Engineer: The target is the DUF4912 domain-containing protein from Dethiobacter alkaliphilus, with this sequence: MTACQHIRENAMHLMVQTPYTLFAYWDVTPEYLELAKSSLPGEHFGLQIRLVRETAEGAEIADTLSIPSQEIKGRTYFSRQNPYNAYYAELGLSYQGGFFTLLRSAPVITPPAGKATKHLMPKSTTESHRKDTSGSQLVPDSLPFAYSPAENKGSRGD
The starting minibinder is: MKYSKKELKELSRELIKNGISPFGAQHILFAVNGVELYPDFSKENLSDKERRQIPKYIKKLKNQ

Predicted complex (target, then binder):
């Protein structure tokens, strides 16, 4: 219970659980929240998580979760998602007329549907633990590899 | 944190009044208080002009 107090790192993580389910964890400090609120209108803010799916036509919101404003750290699952799709998650403040992103996860890619193939890589199961081969979608029996697809938002959004 | 909630709001309003965007003001306030925003915040939310101007504001405020 007291062994994991290093979690307060102002971070959001997203991990693939299955081709259809993602797991998200977030931790934001009160200081971070106060700084973010300082430039936003109003006094009342909601916390919201957006699961974003990247498609060929751009980013779309795959799911949204409103969370209690006091739940500044927590975890959740996002079910019924698409296999072989790129996702990232955002924790944000919702306010009158807007949404301010507080934290954003690294992107991940869900594996293809219905395929739980054996390891195609001979002995690399432990080597692929969050090293340079993150995103191996063919290993569903261990905790997820984070797959980092290329980020192209800066090419147009200037 | 070094600033009260009221002081943060006042500083933010002054930055915006001087032509800094709300996201730019947040970037400055985070940096001055030593709190990191998520990666790529500045690339996604700030113009090239703001990205060049904001470090000067951060340095000025940190030296106070």
Everything said here about structure or effect is computed, not measured: likely, but not yet verified by any experiment.
What happens with the first mutant, Gln26→Arg + Phe41→Gln + Leu46→Pro?

Analyst: In the starting design, Gln26 on helix 2 hydrogen-bonds to the backbone of the target's Ala36 and packs against Ala36, Ser39 and Phe100. Phe41 on helix 3 also packs against Phe100, while Leu46, in a loop, has no steady target contact. The mutant is disfavored by the calculation, so the start remains the running best. The model finds no reliable placement, so new contacts can't be read. Putting polar or charged groups beside Phe100 is a plausible cause, but the three substitutions can't be separated.

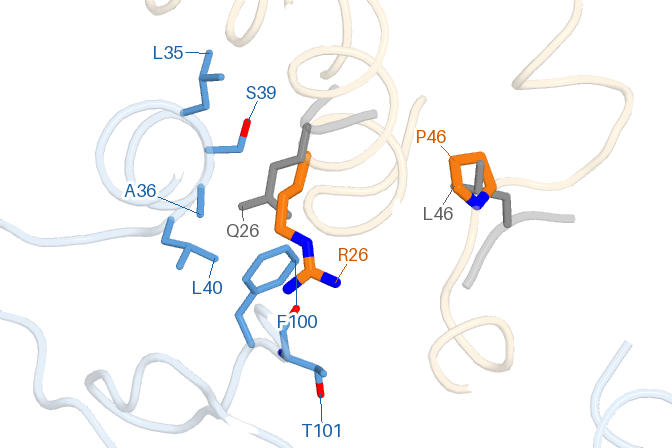
Gln26→Arg and Leu46→Pro (old side chains gray, new ones orange), laid onto the earlier pose, with the target's Leu35, Ala36, Ser39, Leu40, Phe100 and Thr101 in blue. In every panel, a dashed line is a polar contact in that particular model; the discussion ignores those that don't recur across predictions.

Engineer: What about Phe30→Leu + Tyr38→Arg?

Analyst: Phe30, on helix 2, packs against the target's Tyr32, Leu35 and Ala36. Tyr38, in the loop before helix 3, lies against Thr101, Leu103 and Arg104. This mutant is expected to reduce affinity, and the running best is unchanged. No trustworthy pose emerges. One inference is that arginine brings positive charge close to the target's own Arg104, though the loss of an aromatic ring at position 30 could matter as much.

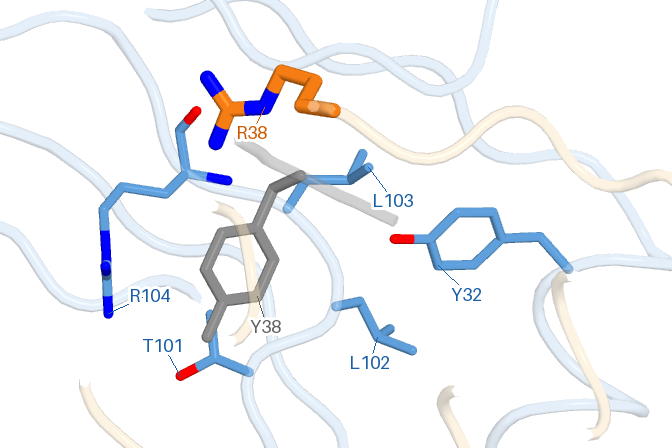
Tyr38→Arg laid onto the earlier pose, with the target's Tyr32, Thr101, Leu102, Leu103 and Arg104.

Engineer: And Phe30→Ile + Glu36→Gln + Tyr38→Leu, which puts aliphatic side chains at 30 and 38?

Analyst: Phe30 and Tyr38 have the contacts just described, and Glu36, in the loop, only grazes the target's Tyr32. The calculation disfavors this mutant too, and the start stays in place. Again the binding pose is uncertain. Both aromatic rings are gone, which may weaken the packing, but the blame can't be assigned to either one.

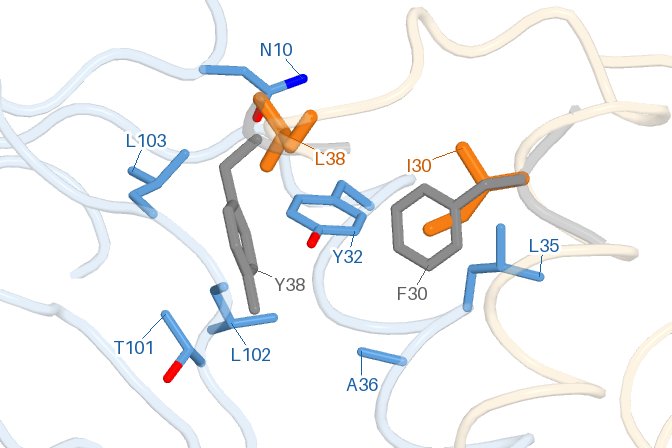
Tyr38→Leu and Phe30→Ile, with the target's Asn10, Tyr32, Leu35, Ala36, Thr101, Leu102 and Leu103.

Engineer: Next is Phe23→Val + Phe30→Ile + Glu44→Tyr.

Analyst: Phe23, on helix 2, packs against the target's Phe100. Phe30 covers Tyr32, Leu35 and Ala36, and Glu44, on helix 3, forms a salt bridge with Arg104. The prediction is reduced affinity, with the running best kept. The model offers no dependable pose. The mutant gives up two aromatic side chains and a negative charge facing Arg104. Any of these could contribute.

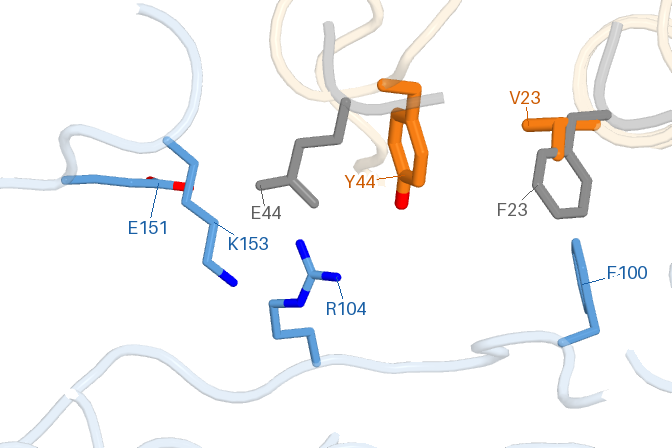
Glu44→Tyr and Phe23→Val laid onto the earlier pose, with the target's Phe100, Arg104, Glu151 and Lys153.

Engineer: What does Gln26→Ala do on its own?

Analyst: It removes the side chain that bonds to the backbone of the target's Ala36 and packs on Ala36, Ser39 and Phe100. The substitution is strongly favored by the calculation and becomes the running best. Ala26 now touches Ser39, Leu40 and Phe100. Elsewhere, the binder's Ile16 gains contact with Pro41 and Phe23 with Phe99, while Met1 lets go of Glu31 and Glu34. A likely reason is that a small, apolar side chain suits this spot beside Phe100 better than a longer, polar one, even at the cost of a hydrogen bond.

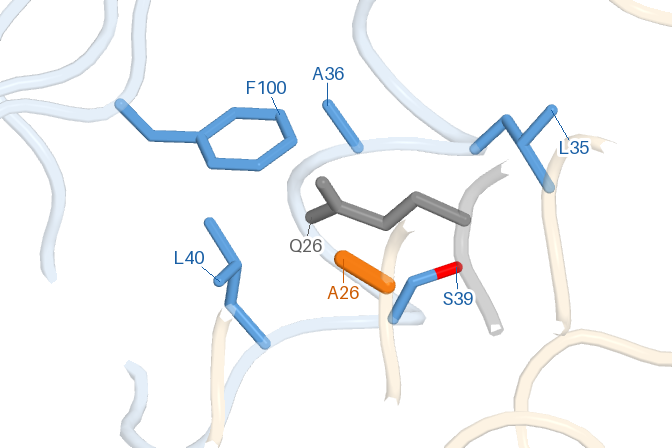
Gln26→Ala, with the target's Leu35, Ala36, Ser39, Leu40 and Phe100.

Engineer: With Ala26 in place, what about Phe41→Tyr?

Analyst: Phe41 still packs against the target's Phe100. Adding a hydroxyl here is expected to reduce affinity, so the Ala26 design remains the running best. Tyr41 packs against Arg104 instead of Phe100. Losing that contact between two aromatic rings may explain the drop.

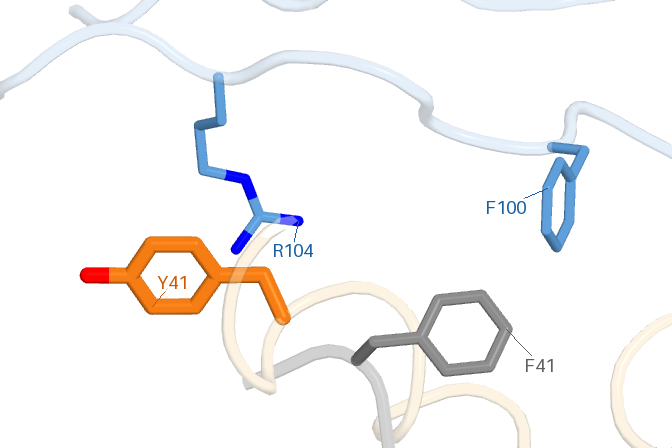
Phe41→Tyr, with the target's Phe100 and Arg104.

Engineer: Does the picture change with Ile16→Tyr + Phe41→Tyr?

Analyst: Ile16, on helix 1, packs against the target's Pro41, and Phe41 against Phe100. This pair is favored by the calculation and becomes the running best. Tyr16 keeps Pro41 and hydrogen-bonds to the backbone of Ser39 and Leu40; Tyr41 packs on Thr101 and bonds to its backbone. Since Phe41→Tyr alone is disfavored, the comparison points to Tyr16 as helpful, at least alongside Tyr41. It probably pairs an aromatic face for the proline with a polar group for the exposed backbone.

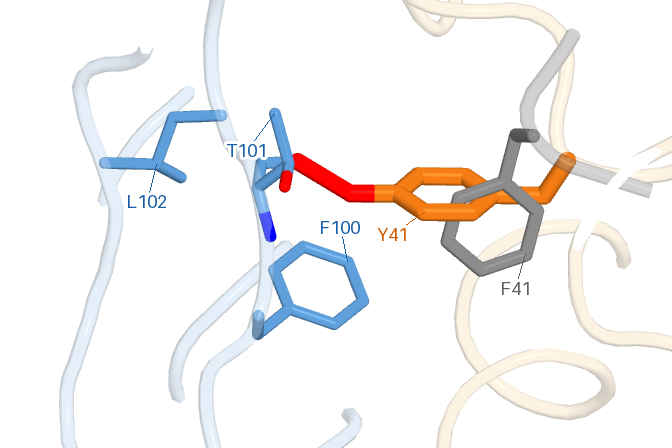
Phe41→Tyr in the double mutant, with the target's Phe100, Thr101 and Leu102.

Engineer: Now Ala25→Leu + Phe30→Leu + Tyr38→Phe.

Analyst: Ala25, on helix 2, packs against the target's Ser39, and Phe30 against Tyr32, Leu35 and Ala36. Tyr38 now contacts Tyr32 through a backbone hydrogen bond. The mutant is predicted to lose a great deal of affinity, and the running best holds. No pose can be trusted. Extra bulk at 25 may crowd the contact with Ser39, but the other two changes cloud that reading.

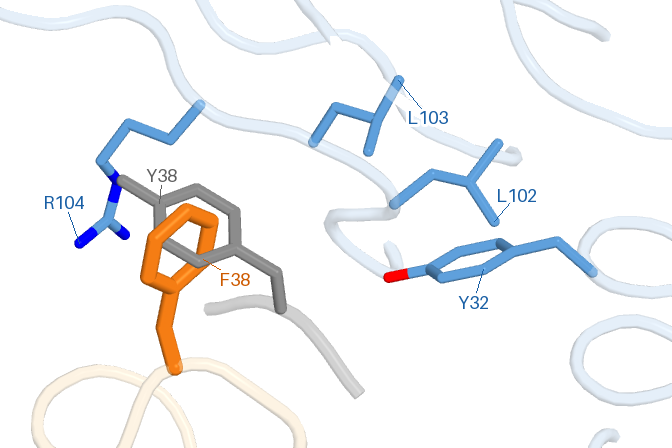
Tyr38→Phe laid onto the earlier pose, with the target's Tyr32, Leu102, Leu103 and Arg104.

Engineer: How does Leu29→Glu + Glu44→Arg fare?

Analyst: Leu29, on helix 2, packs against the target's Ser38 and Ser39, while Glu44 no longer has a steady partner. The calculation disfavors this mutant heavily, leaving the running best as it was. The placement is unreliable. A charge where leucine packs is a reasonable suspect, although the charge reversal at 44 came with it.

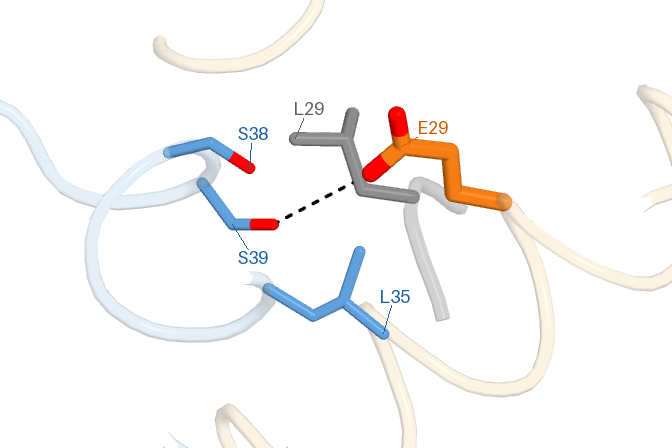
Leu29→Glu, with the target's Leu35, Ser38 and Ser39.

Engineer: And Phe23→Tyr + Tyr41→Glu + Asn45→Lys?

Analyst: Phe23 packs against the target's Phe100, Tyr41 packs on Thr101 and bonds to its backbone, and Asn45, on helix 3, has no steady contact. Together the substitutions are expected to enhance affinity, and this mutant becomes the running best. Tyr23 keeps Phe100 and adds a hydrogen bond to the backbone of Phe99. Glu41 forms a salt bridge with Arg104, a natural match of opposite charges. Lys45 still touches nothing steadily. The gain belongs to the set, as no single change was isolated.

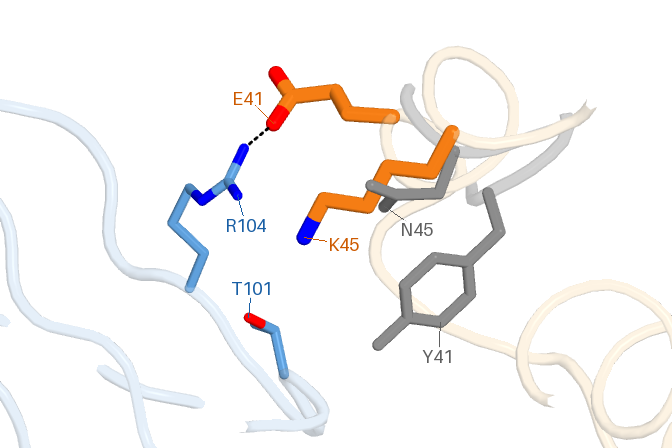
Tyr41→Glu and Asn45→Lys, with the old binder laid onto the new pose and the target's Thr101 and Arg104.

Engineer: Is the charge at position 5 needed? The mutant is Lys5→Leu.

Analyst: Lys5, on helix 1, packs against the target's Glu34 and forms a salt bridge with it. Replacing it is neutral in the calculation, and the running best stays. Leu5 still packs on Glu34. The binder's Val35 and Pro39 pick up contacts with Tyr32, Thr101 and Arg104, while Leu8, Tyr23 and Ala25 each lose one. These apolar gains may offset the lost charge pairing.

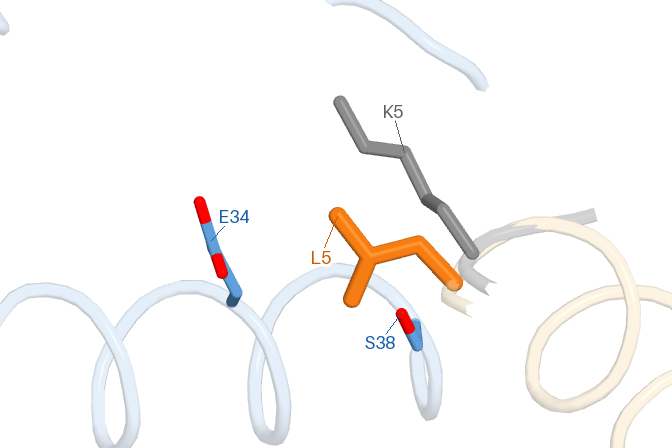
Lys5→Leu, with the target's Glu34 and Ser38.

Engineer: What about Asn33→Ser + Glu41→Tyr?

Analyst: Asn33, near the end of helix 2, packs against the target's Leu35, and Glu41 pairs with Arg104. The mutant is strongly disfavored, and the running best is retained. Ser33 has no steady target contact, Tyr41 packs on Thr101 and Arg104, and the whole pose shifts. Loss of the salt bridge may contribute, but this mutant can't separate it from the change at 33.

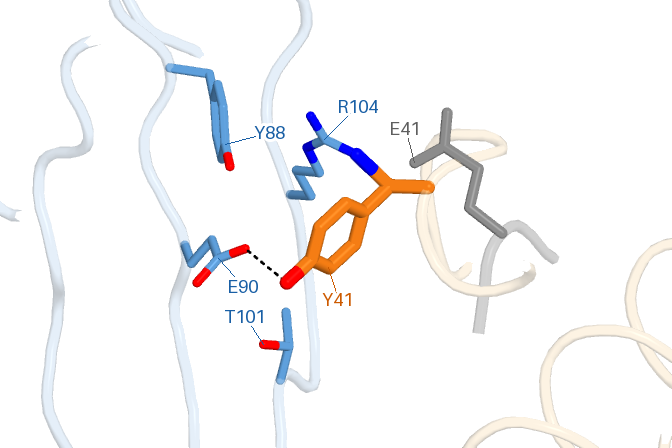
Glu41→Tyr, with the target's Tyr88, Glu90, Thr101 and Arg104.

Engineer: Then Ala25→Gly + Leu29→Lys + Phe30→Leu.

Analyst: These three neighbors on helix 2 pack along the target's helix: Ala25 on Ser39, Leu29 on Ser38 and Ser39, Phe30 on Tyr32, Leu35 and Ala36. A large loss of affinity is predicted, so the running best is not replaced. The model can't place the binder with confidence. Less apolar surface, plus a charge at 29, could account for it, with the shares unknown.

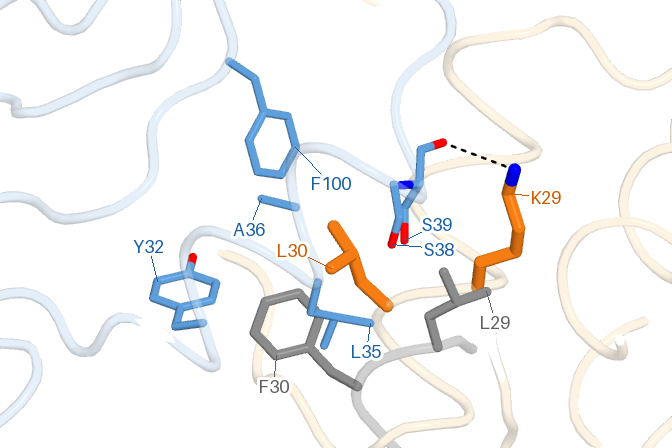
Phe30→Leu and Leu29→Lys, with the target's Tyr32, Leu35, Ala36, Ser38, Ser39 and Phe100.

Engineer: Does Pro39→Lys matter?

Analyst: Pro39, in the loop before helix 3, has no steady target contact. The calculation sees practically no difference, and the running best is kept. Lys39 is equally free of the target, though the neighboring Tyr38 gains contact with Thr101. A side chain that stays clear of the target would be expected to have little effect.

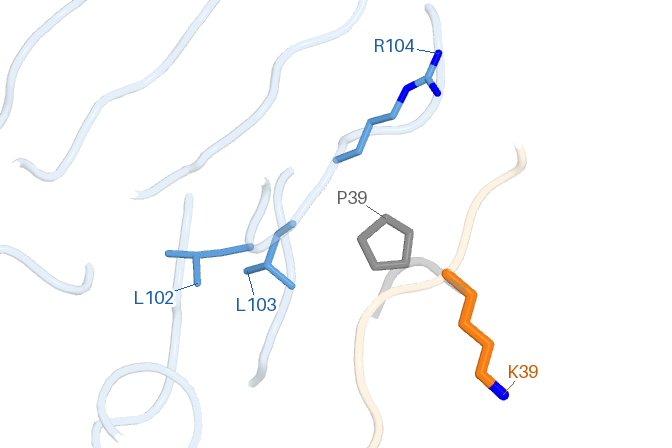
Pro39→Lys, with the target's Leu102, Leu103 and Arg104.

Engineer: What does Asn33→Ser do alone?

Analyst: It replaces the side chain that packs on the target's Leu35. Even alone, it is expected to reduce affinity greatly, and the running best stands. Ser33 makes no steady contact, the pose shifts, and Tyr23, Ala25 and Tyr38 each lose a contact. Serine is smaller and may not reach Leu35, yet one lost contact hardly explains so large a drop.

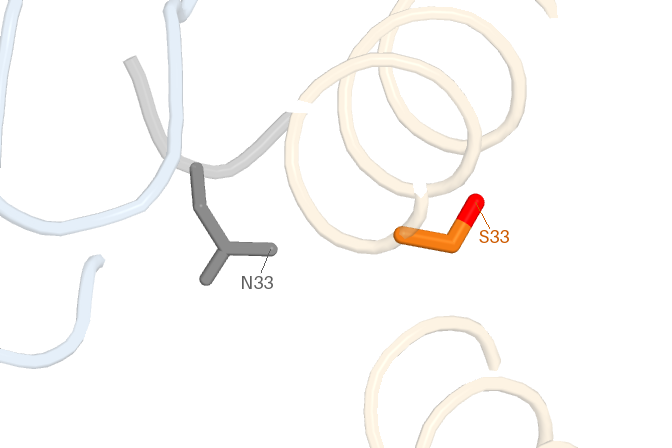
Asn33→Ser, with the old binder laid onto the new pose; no target residue is close enough to be drawn.

Engineer: And Leu29→Ile + Tyr38→Arg?

Analyst: Leu29 packs on the target's Ser38 and Ser39; Tyr38 offers its backbone to Tyr32. The mutant scores level with the running best, which is not replaced. Ile29 packs on Leu35 and Ser39. Arg38 keeps the backbone bond, and its side chain adds one to the backbone of Asn10. Isoleucine preserves leucine's size and apolar character, which may be why the change is tolerated.

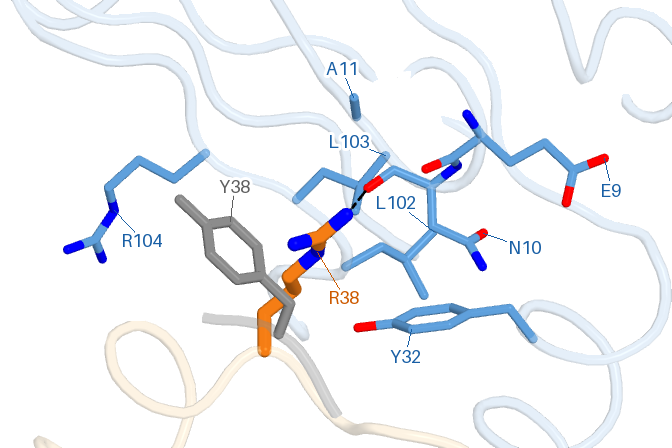
Tyr38→Arg, with the target's Glu9, Asn10, Ala11, Tyr32, Leu102, Leu103 and Arg104.

Engineer: What about Ala25→His?

Analyst: Ala25 packs against the target's Ser39. This single substitution is strongly disfavored by the calculation, and the running best remains. No confident arrangement is found. Histidine is much larger and more polar than alanine, so there is probably too little room for it beside Ser39.

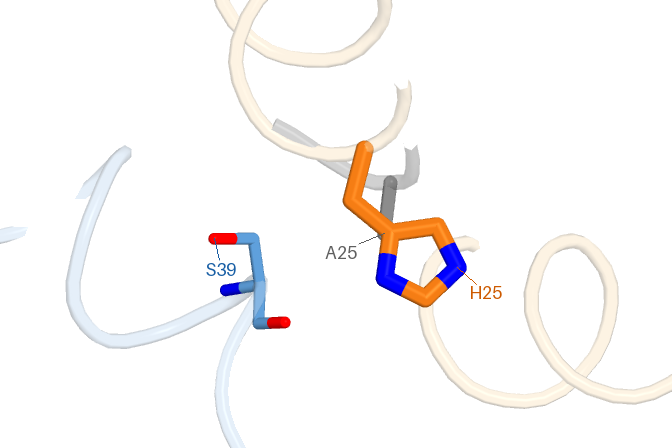
Ala25→His, with the target's Ser39.

Engineer: How about Leu8→Ile + Pro22→Glu + Leu37→Gln?

Analyst: Leu8, on helix 1, packs on the target's Ser38; Pro22, at the start of helix 2, packs on Pro41; Leu37, in the loop, brushes Tyr32. Affinity is expected to fall sharply, and the running best is unchanged. The pose is not dependable. Glutamate is a poor substitute for proline against Pro41, but its part in the loss is unproven.

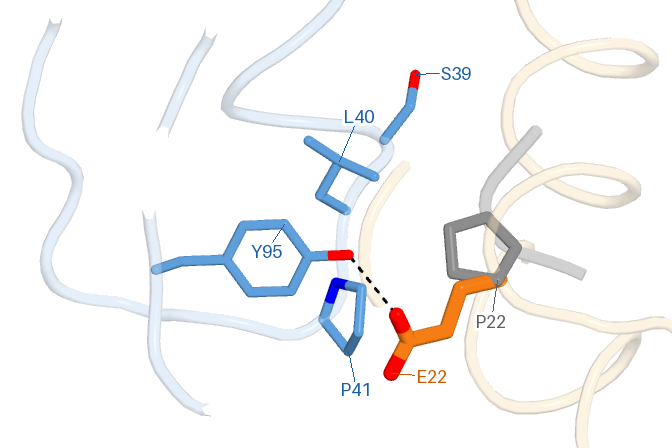
Pro22→Glu, with the target's Ser39, Leu40, Pro41 and Tyr95.

Engineer: And Leu37→Glu by itself?

Analyst: Leu37 makes only light contact with the target's Tyr32. The substitution is disfavored, and the running best stays. Glu37 has no steady contact. Tyr23 and Tyr38 gain bonds to the backbone of Thr101, but Tyr38 loses its bond to Tyr32 and Glu41 its salt bridge with Arg104. Those losses may outweigh the gains, though the contacts don't show why a change at 37 causes them.

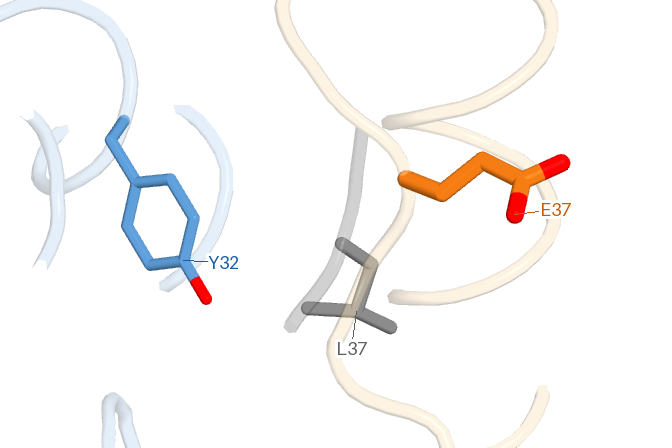
Leu37→Glu, with the target's Tyr32.

Engineer: Which design is the overall best?

Analyst: The one carrying Ile16→Tyr, Phe23→Tyr, Gln26→Ala, Phe41→Glu and Asn45→Lys relative to the start. The calculation favors it strongly over the starting design, with a confident predicted interface. Its sequence is: MKYSKKELKELSRELYKNGISPYGAAHILFAVNGVELYPDESKEKLSDKERRQIPKYIKKLKNQ

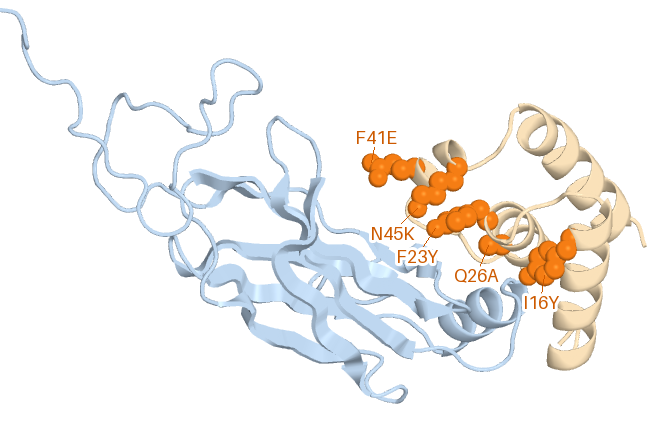
The whole final complex, target pale blue and binder pale orange, with side chains that differ from the start as orange spheres.

Engineer: So what does this target want from a binder?

Analyst: The predictions favor an apolar helix 2 against the target's helix, from Tyr32 to Ser39. Keep Ala25 small, since histidine alone is costly, and place alanine at 26. Leucine or isoleucine suits 29; charges there appear only in disfavored combinations. Phe30 is best kept: every mutant replacing it with leucine or isoleucine does worse, though always with other changes. Asn33 should stay, because serine alone is harmful.

Around that core, tyrosine at 16 can serve Pro41 and nearby backbone, and tyrosine at 23 can serve Phe100 and the backbone of Phe99, though the latter was tested only in a set. Near Arg104, a negative charge at 41 looks useful, again with that caveat. Leucine at 37 is preferable to glutamate. Positions 5 and 39 tolerate change. Avoid bulk at 25, long polar side chains at 26, and, more tentatively, charge at 29.